The target was a DUF1292 domain-containing protein from Bacillota. Its site spanned several β-strands, one with an edge available for backbone pairing, the neighboring loops, and a largely hydrophobic helix face.

Target sequence: MKLLTGFAVINNRNGKMISYTYDTVDEKGSLKDSNKKESFVVLENEEELKTAVEGLEQLVENRMNEED

Starting 90-residue minibinder: HREITSKMSEEEVEIFLKFMLVLGKTVGSPWNTLEEALKSAKKHSHTEEQFDDLANDAHEMAKKDSPDGNYEFYVFMVVNGEPYRKYISN

Here is the predicted structure of the unmutated complex.
């Protein structure tokens, strides 16, 4: 069972990519693997995911731009 | 070049958790609520080293296809029980 623990959003010439980390656990909740990483490119037809990513990015950028 | 690393605000945490639910459905995490995602992420929180490792991997991915040096990346992770984020643009 994968338990998502973190992620990165990467913007470059290839578009938006997500790299994510997760732990795996057994049915008793005991840790099997820790800090595994996988990545993929956000496809143009994945509208829900694409919109969610853009919301995250905008929020962080707005916070940075509001600093004095 | 801009860079920031800090704890997430409450507003950022909410957005982070909403995204965790969307991504979790894709990768097979069992959460149905924001509270479940946060509790799991805190219980299975990672170290500063693991946060830096993800950030370094993201940086390398960002640089690989940025021939003019223009790229950006964001990292979100619960580190030692606290939600953190990093942003870098070049």
């Amino acid at each position: 069972m994968k338990l998502l623990t973190g992620f990165a959003v990467i913007n470059n010439r290839n578009g938006k990519m997500i790299s994510y980390t997760y732990d795996t656990v057994d049915e008793k909740g005991s840790l099997k693997d820790s800090n595994k990483k996988e990545s993929f490119v956000v496809l143009e037809n994945e509208e829900e995911l694409k919109t969610a990513v853009e919301g995250l990015e905008q929020l962080v950028e707005n916070r940075m731009n509001e600093e004095d | 070049h801009r860079e920031i690393t800090s704890k997430m605000s409450e507003e950022e945490v909410e957005i982070f958790l909403k995204f965790m639910l969307v991504l979790g459905k894709t990768v097979g995490s069992p959460w149905n609520t924001l509270e479940e995602a946060l509790k799991s992420a805190k219980k299975h929180s990672h170290t500063e080293e693991q946060f830096d490792d993800l950030a370094n991997d993201a940086h390398e991915m960002a640089k690989k296809d940025s021939p003019d040096g223009n790229y950006e990346f964001y990292v979100f992770m619960v580190v030692n029980g606290e939600p953190y984020r990093k942003y870098i643009s070049n």

All structures and binding outcomes here were predicted from a model of the interface, and none was measured. Each round mutated the current lead, initially the starting design. Residues belong to the binder unless marked as the target's.

Round 1 made D65L in helix 3, where the aspartate had hydrogen-bonded to target N14 and the backbone of target R13. On this prediction, D65L made binding no different. The leucine lay against target N12 and M17, so new packing may have offset the lost hydrogen bonds.

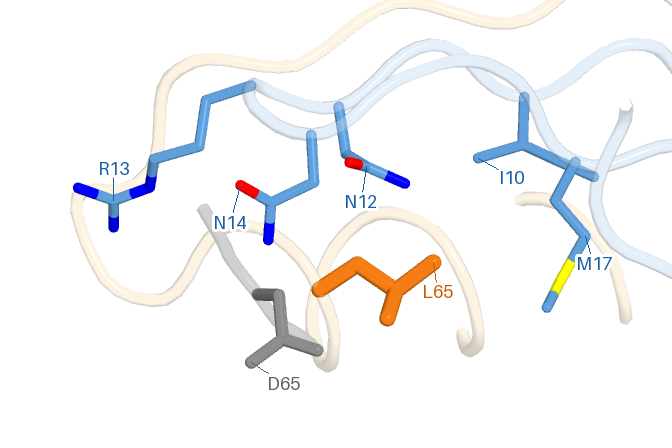
D65L, with the old side chain gray, the new one orange, and target I10, N12, R13, N14 and M17 blue. The close-ups each come from a single predicted structure, whose polar contacts are dashed; the text goes by what most predictions agree on, which may be fewer bonds.

Round 2 combined V27I, A62R and E72T. V27 had touched target Y20, A62 had grazed target I10 and N12, and E72 had hydrogen-bonded to target N11. The modeled complex suggested essentially unchanged binding. I27 added target L4 and R62 bonded to the backbone of target N11, while T72 nearly let go of that residue. Gains and losses may have canceled.

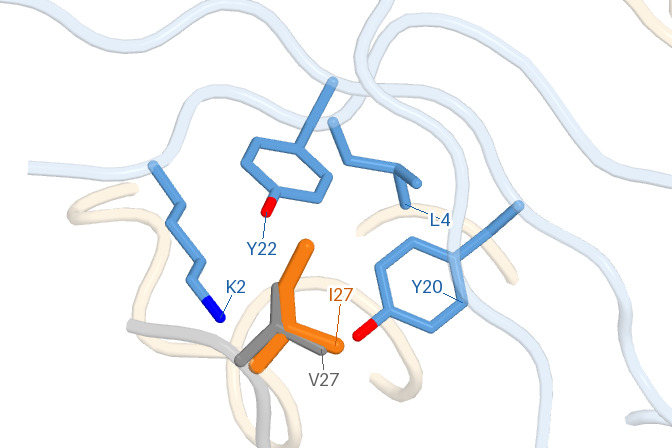
V27I with target K2, L4, Y20 and Y22.

Round 3 paired E11Y in helix 1 with F73Y in strand 2, whose old side chains had rested on target L59 and I10, respectively. Introducing both was predicted to leave binding intact. Each tyrosine kept its predecessor's partner and apparently added little.

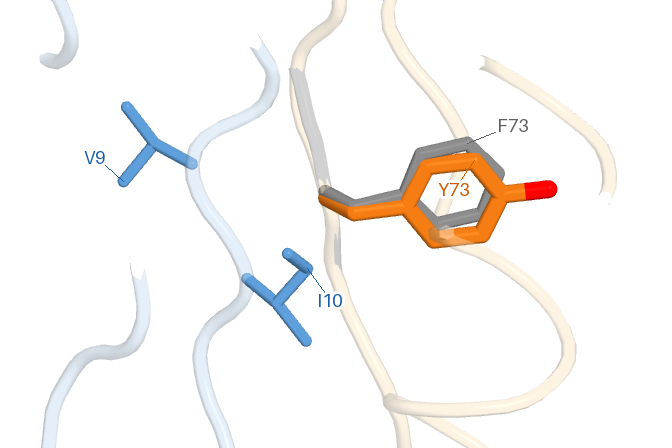
F73Y with target V9 and I10.

Round 4 made E11Y alone, again replacing the glutamate beside target L59. In the model, this variant performed on par with the current lead. The ring met the same leucine, suggesting that this contact had little preference between a charged and an aromatic side chain.

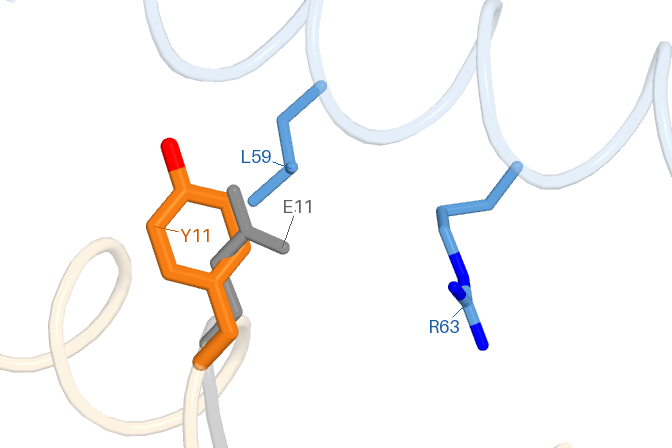
E11Y with target L59 and R63.

Round 5 brought together S6R, L54F and F73V. S6 in strand 1 had lacked a steady partner, L54 in helix 3 had touched target F7, A8 and T21, and F73 had rested on target I10. The predicted change in binding was an increase, and this variant became the current lead. R6 formed a salt bridge with target E67. F54 kept the leucine's partners and also reached target S19, Y20 and K37, while V73 only brushed the target. Broader coverage of the strands by the flat ring and the new charge pair were both plausible causes, but no variant separated the three mutations.

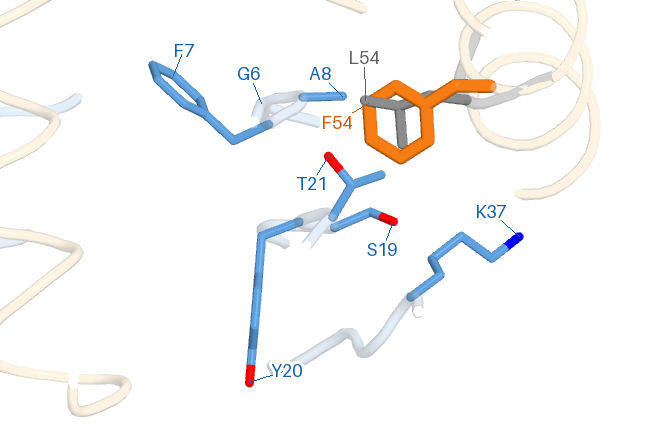
L54F with target F7, A8, S19, Y20, T21 and K37.

Round 6 made F19A in helix 1, where the ring had sat against target F7, L49, A52, V53 and L56. Predicted affinity improved greatly, and the mutation was carried forward. The alanine touched just target A52, but nearby F16 gained target L56 and L23 gained target L49. The phenylalanine had probably been too bulky for the space, and removing it may have let the helix settle against the target. Having many contacts did not necessarily mean fitting well.

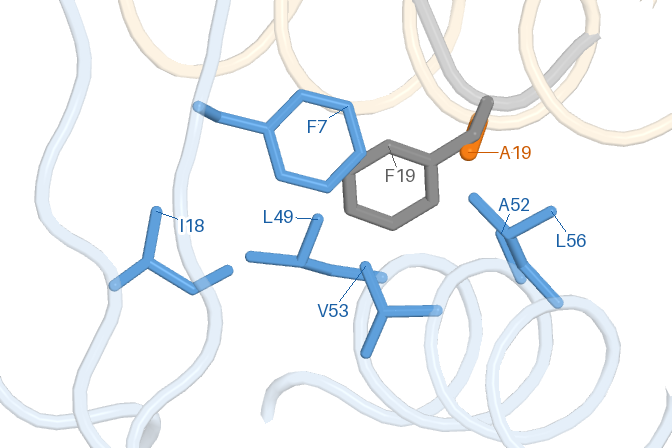
F19A with target F7, L49, A52, V53 and L56.

Round 7 made Y74H in strand 2. The tyrosine had paired with the backbone of target V9 and leaned on target E57 and V60. By this prediction, binding was about the same. Histidine preserved those contacts and hydrogen-bonded to target E61, so a smaller polar ring seemed an adequate substitute.

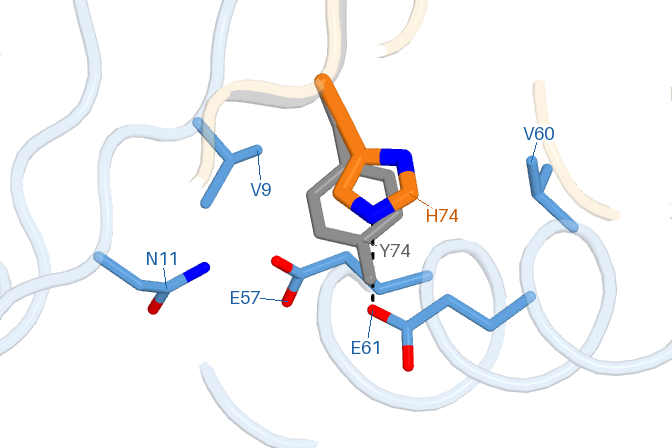
Y74H with target V9, E57, V60 and E61.

Round 8 made M77G, removing a strand 2 side chain that had touched target T21. The modeled complex indicated no real change in binding. Glycine only skimmed target T5 and G6, while H46 picked up target T21, perhaps covering for the methionine.

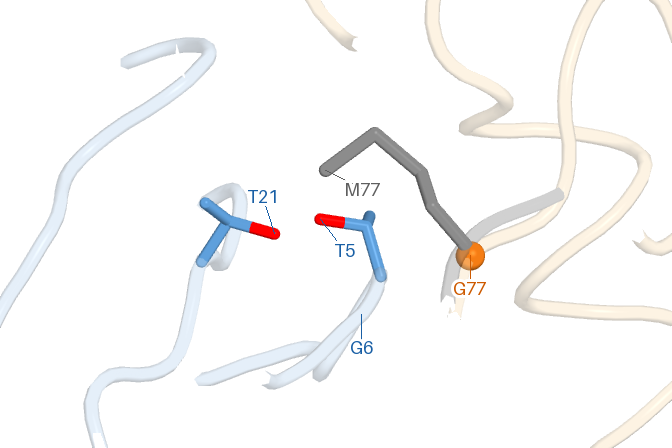
M77G with target T5, G6 and T21.

Round 9 made Y74V, replacing the tyrosine that lay along target V9, E57 and V60. Introducing it was predicted to lower binding, and the current lead stood. Valine kept the backbone pairing and target V60 but did not reach target E57, and D65 and S66 lost hydrogen bonds to target N12. Since histidine had been tolerated, the position probably needed a side chain long enough to reach across to the target helix.

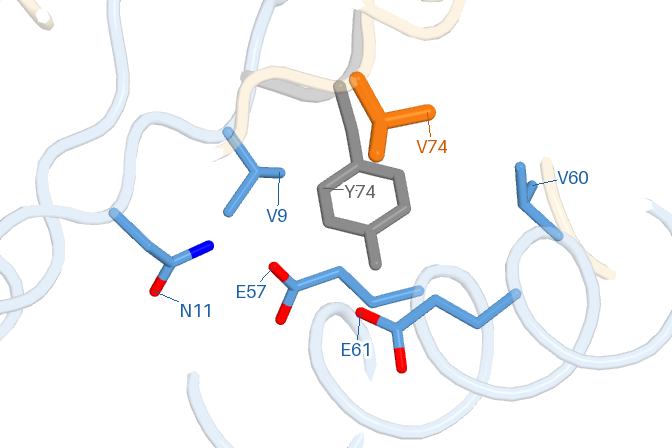
Y74V with target V9, E57, V60 and E61.

Round 10 made L23W in helix 1, where the leucine had nestled among target L4, F7, I18, F40 and L49. The variant was predicted to perform far worse than the current lead and was dropped. Tryptophan gained target Y20 but lost target F7 and I18. A19 also came away from target A52, and K25 lost its salt bridge with target E48. The indole was likely too large for this hydrophobic pocket and displaced the helix.

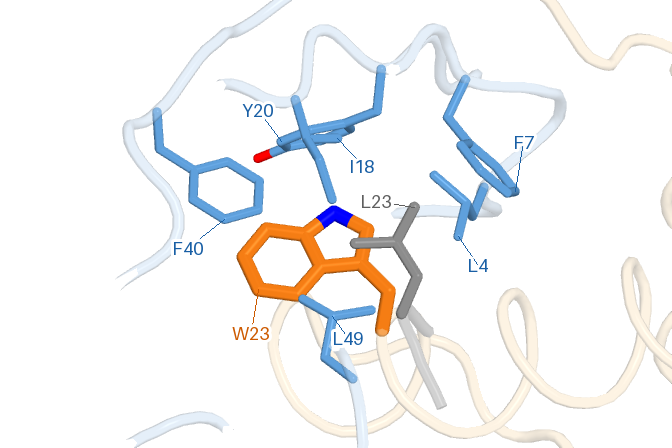
L23W with target L4, F7, I18, Y20, F40 and L49.

Round 11 made G28E in the loop after helix 1, where the glycine had made only glancing contact with target K2. The computed change in binding was negligible. The glutamate found no lasting partner and presumably faced solvent, although its neighbors gained some packing.

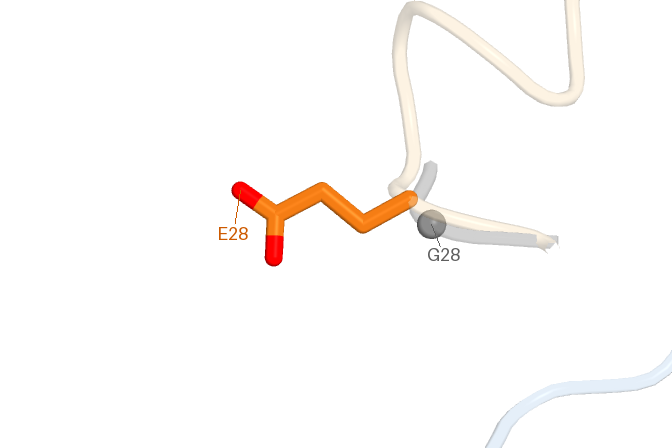
G28E, with no target residue near enough to be drawn.

Round 12 combined F16V, S29V and Y71N. F16 had touched target F7 and L56, S29 had hydrogen-bonded to the backbone of target K2 and L4, and Y71 had grazed target N11 and N12. Predicted affinity was reduced, and the set was not kept. V16 retained both partners and N71 met target N12, while V29 touched target K2 without either hydrogen bond. Helix 1 contacts also shifted. Losing the serine hydroxyl was a plausible cause, though its effect could not be separated from the other mutations.

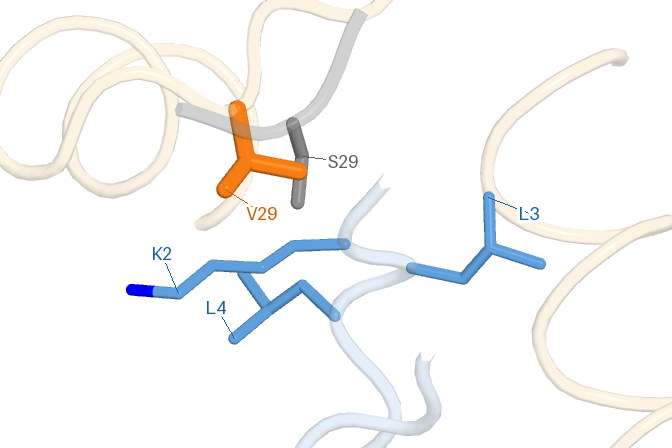
S29V with target K2, L3 and L4.

Round 13 made E72F in strand 2. The glutamate had paired with the backbone of target N11, close to the like charge of target E61. As predicted here, binding was neither stronger nor weaker. Phenylalanine kept the pairing, lay against target N11 and removed the charge, but D65 lost its bonds to target N12, possibly offsetting any benefit.

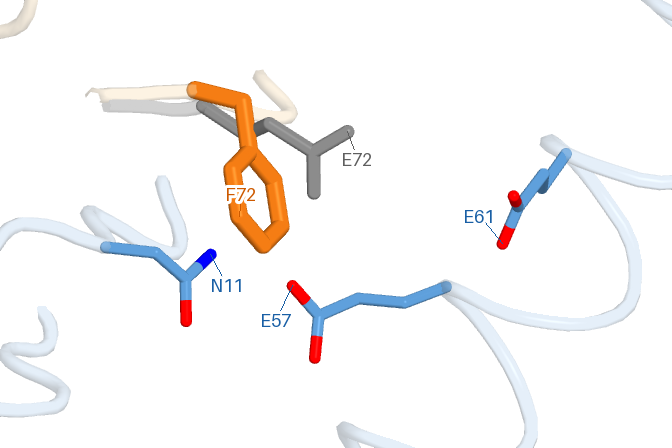
E72F with target N11, E57 and E61.

Round 14 made D57E in helix 3, at a salt bridge with target K37. The model suggested that binding did not change. The longer side chain kept the bridge and also lay along the lysine, so either acid seemed able to reach this flexible partner.

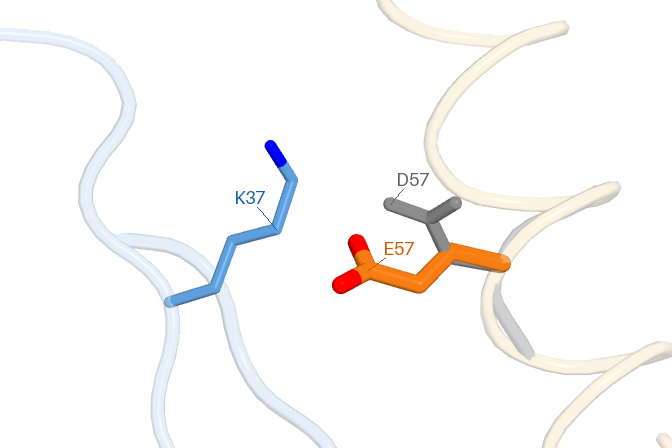
D57E with target K37.

Round 15 paired I15A and T26I in helix 1. I15 had touched target L56 and L59, and T26 had only brushed target F40, E46 and L49. Introducing the pair was predicted to raise binding, and both entered the current lead. A15 kept target L56, and I26 settled on target L49. Less bulk at one point on the helix and more hydrophobic surface at another may have improved its seating, but neither mutation was tried alone.

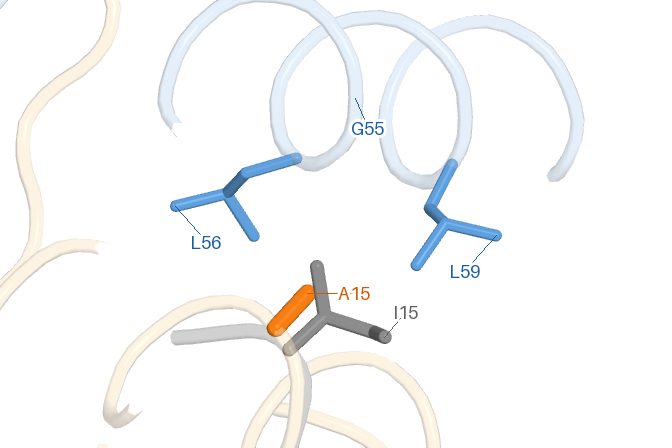
I15A with target G55, L56 and L59.

Round 16 combined H44R in helix 2 with R85W in strand 3. H44 had touched target L3 and hydrogen-bonded to target D23, and R85 had rested on target V60 near the like charge of target R63. The variant's predicted performance matched the current lead's, so it was not adopted. R44 formed a salt bridge with target D23, and W85 spread over target V60, R63 and M64. These favorable-looking contacts did not explain the lack of gain.

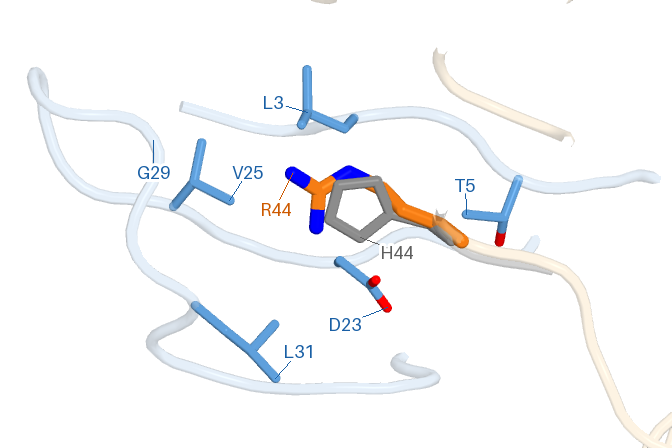
H44R with target L3, T5, D23 and V25.

The best design overall came from round 15 and carried S6R, I15A, F19A, T26I, L54F and F73V. It was predicted to bind far better than the start, with a confidently modeled interface.

Final sequence: HREITRKMSEEEVEAFLKAMLVLGKIVGSPWNTLEEALKSAKKHSHTEEQFDDFANDAHEMAKKDSPDGNYEVYVFMVVNGEPYRKYISN

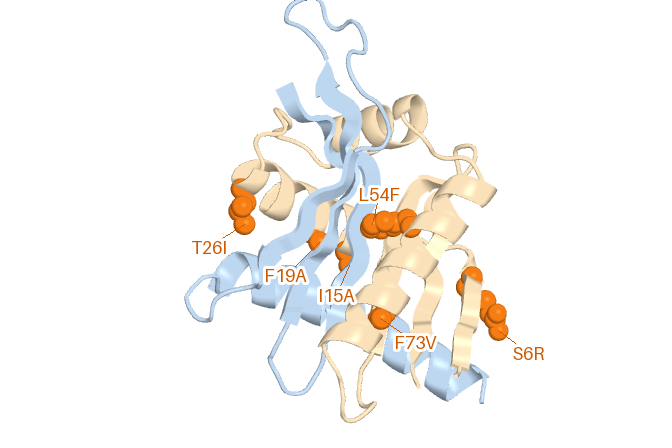
The final complex, with the target pale blue, the binder pale orange, and side chains that differ from the start as orange spheres.

The predictions favored a binder whose helix 1 matched the hydrophobic surface around target F7, L49, A52 and L56 in size as well as chemistry. That meant alanine at position 19, the clearest single gain, and leucine at 23, with A15 and I26 favored as a pair. Strand 2 supplied backbone pairing from positions 72, 74 and 76 to target N11, V9 and F7, and either tyrosine or histidine served at 74. F54 across the target strands and R6 opposite target E67 were favored as a set with V73. The best design also kept S29 bonded to the target backbone and an acid at 57 facing target K37.

Positions 11, 28, 65, 72 and 77 tolerated the substitutions tried without benefiting from them. The predictions argued against large aromatics at 19 or 23, against a short valine at 74 and, less certainly, against giving up the hydroxyl at 29.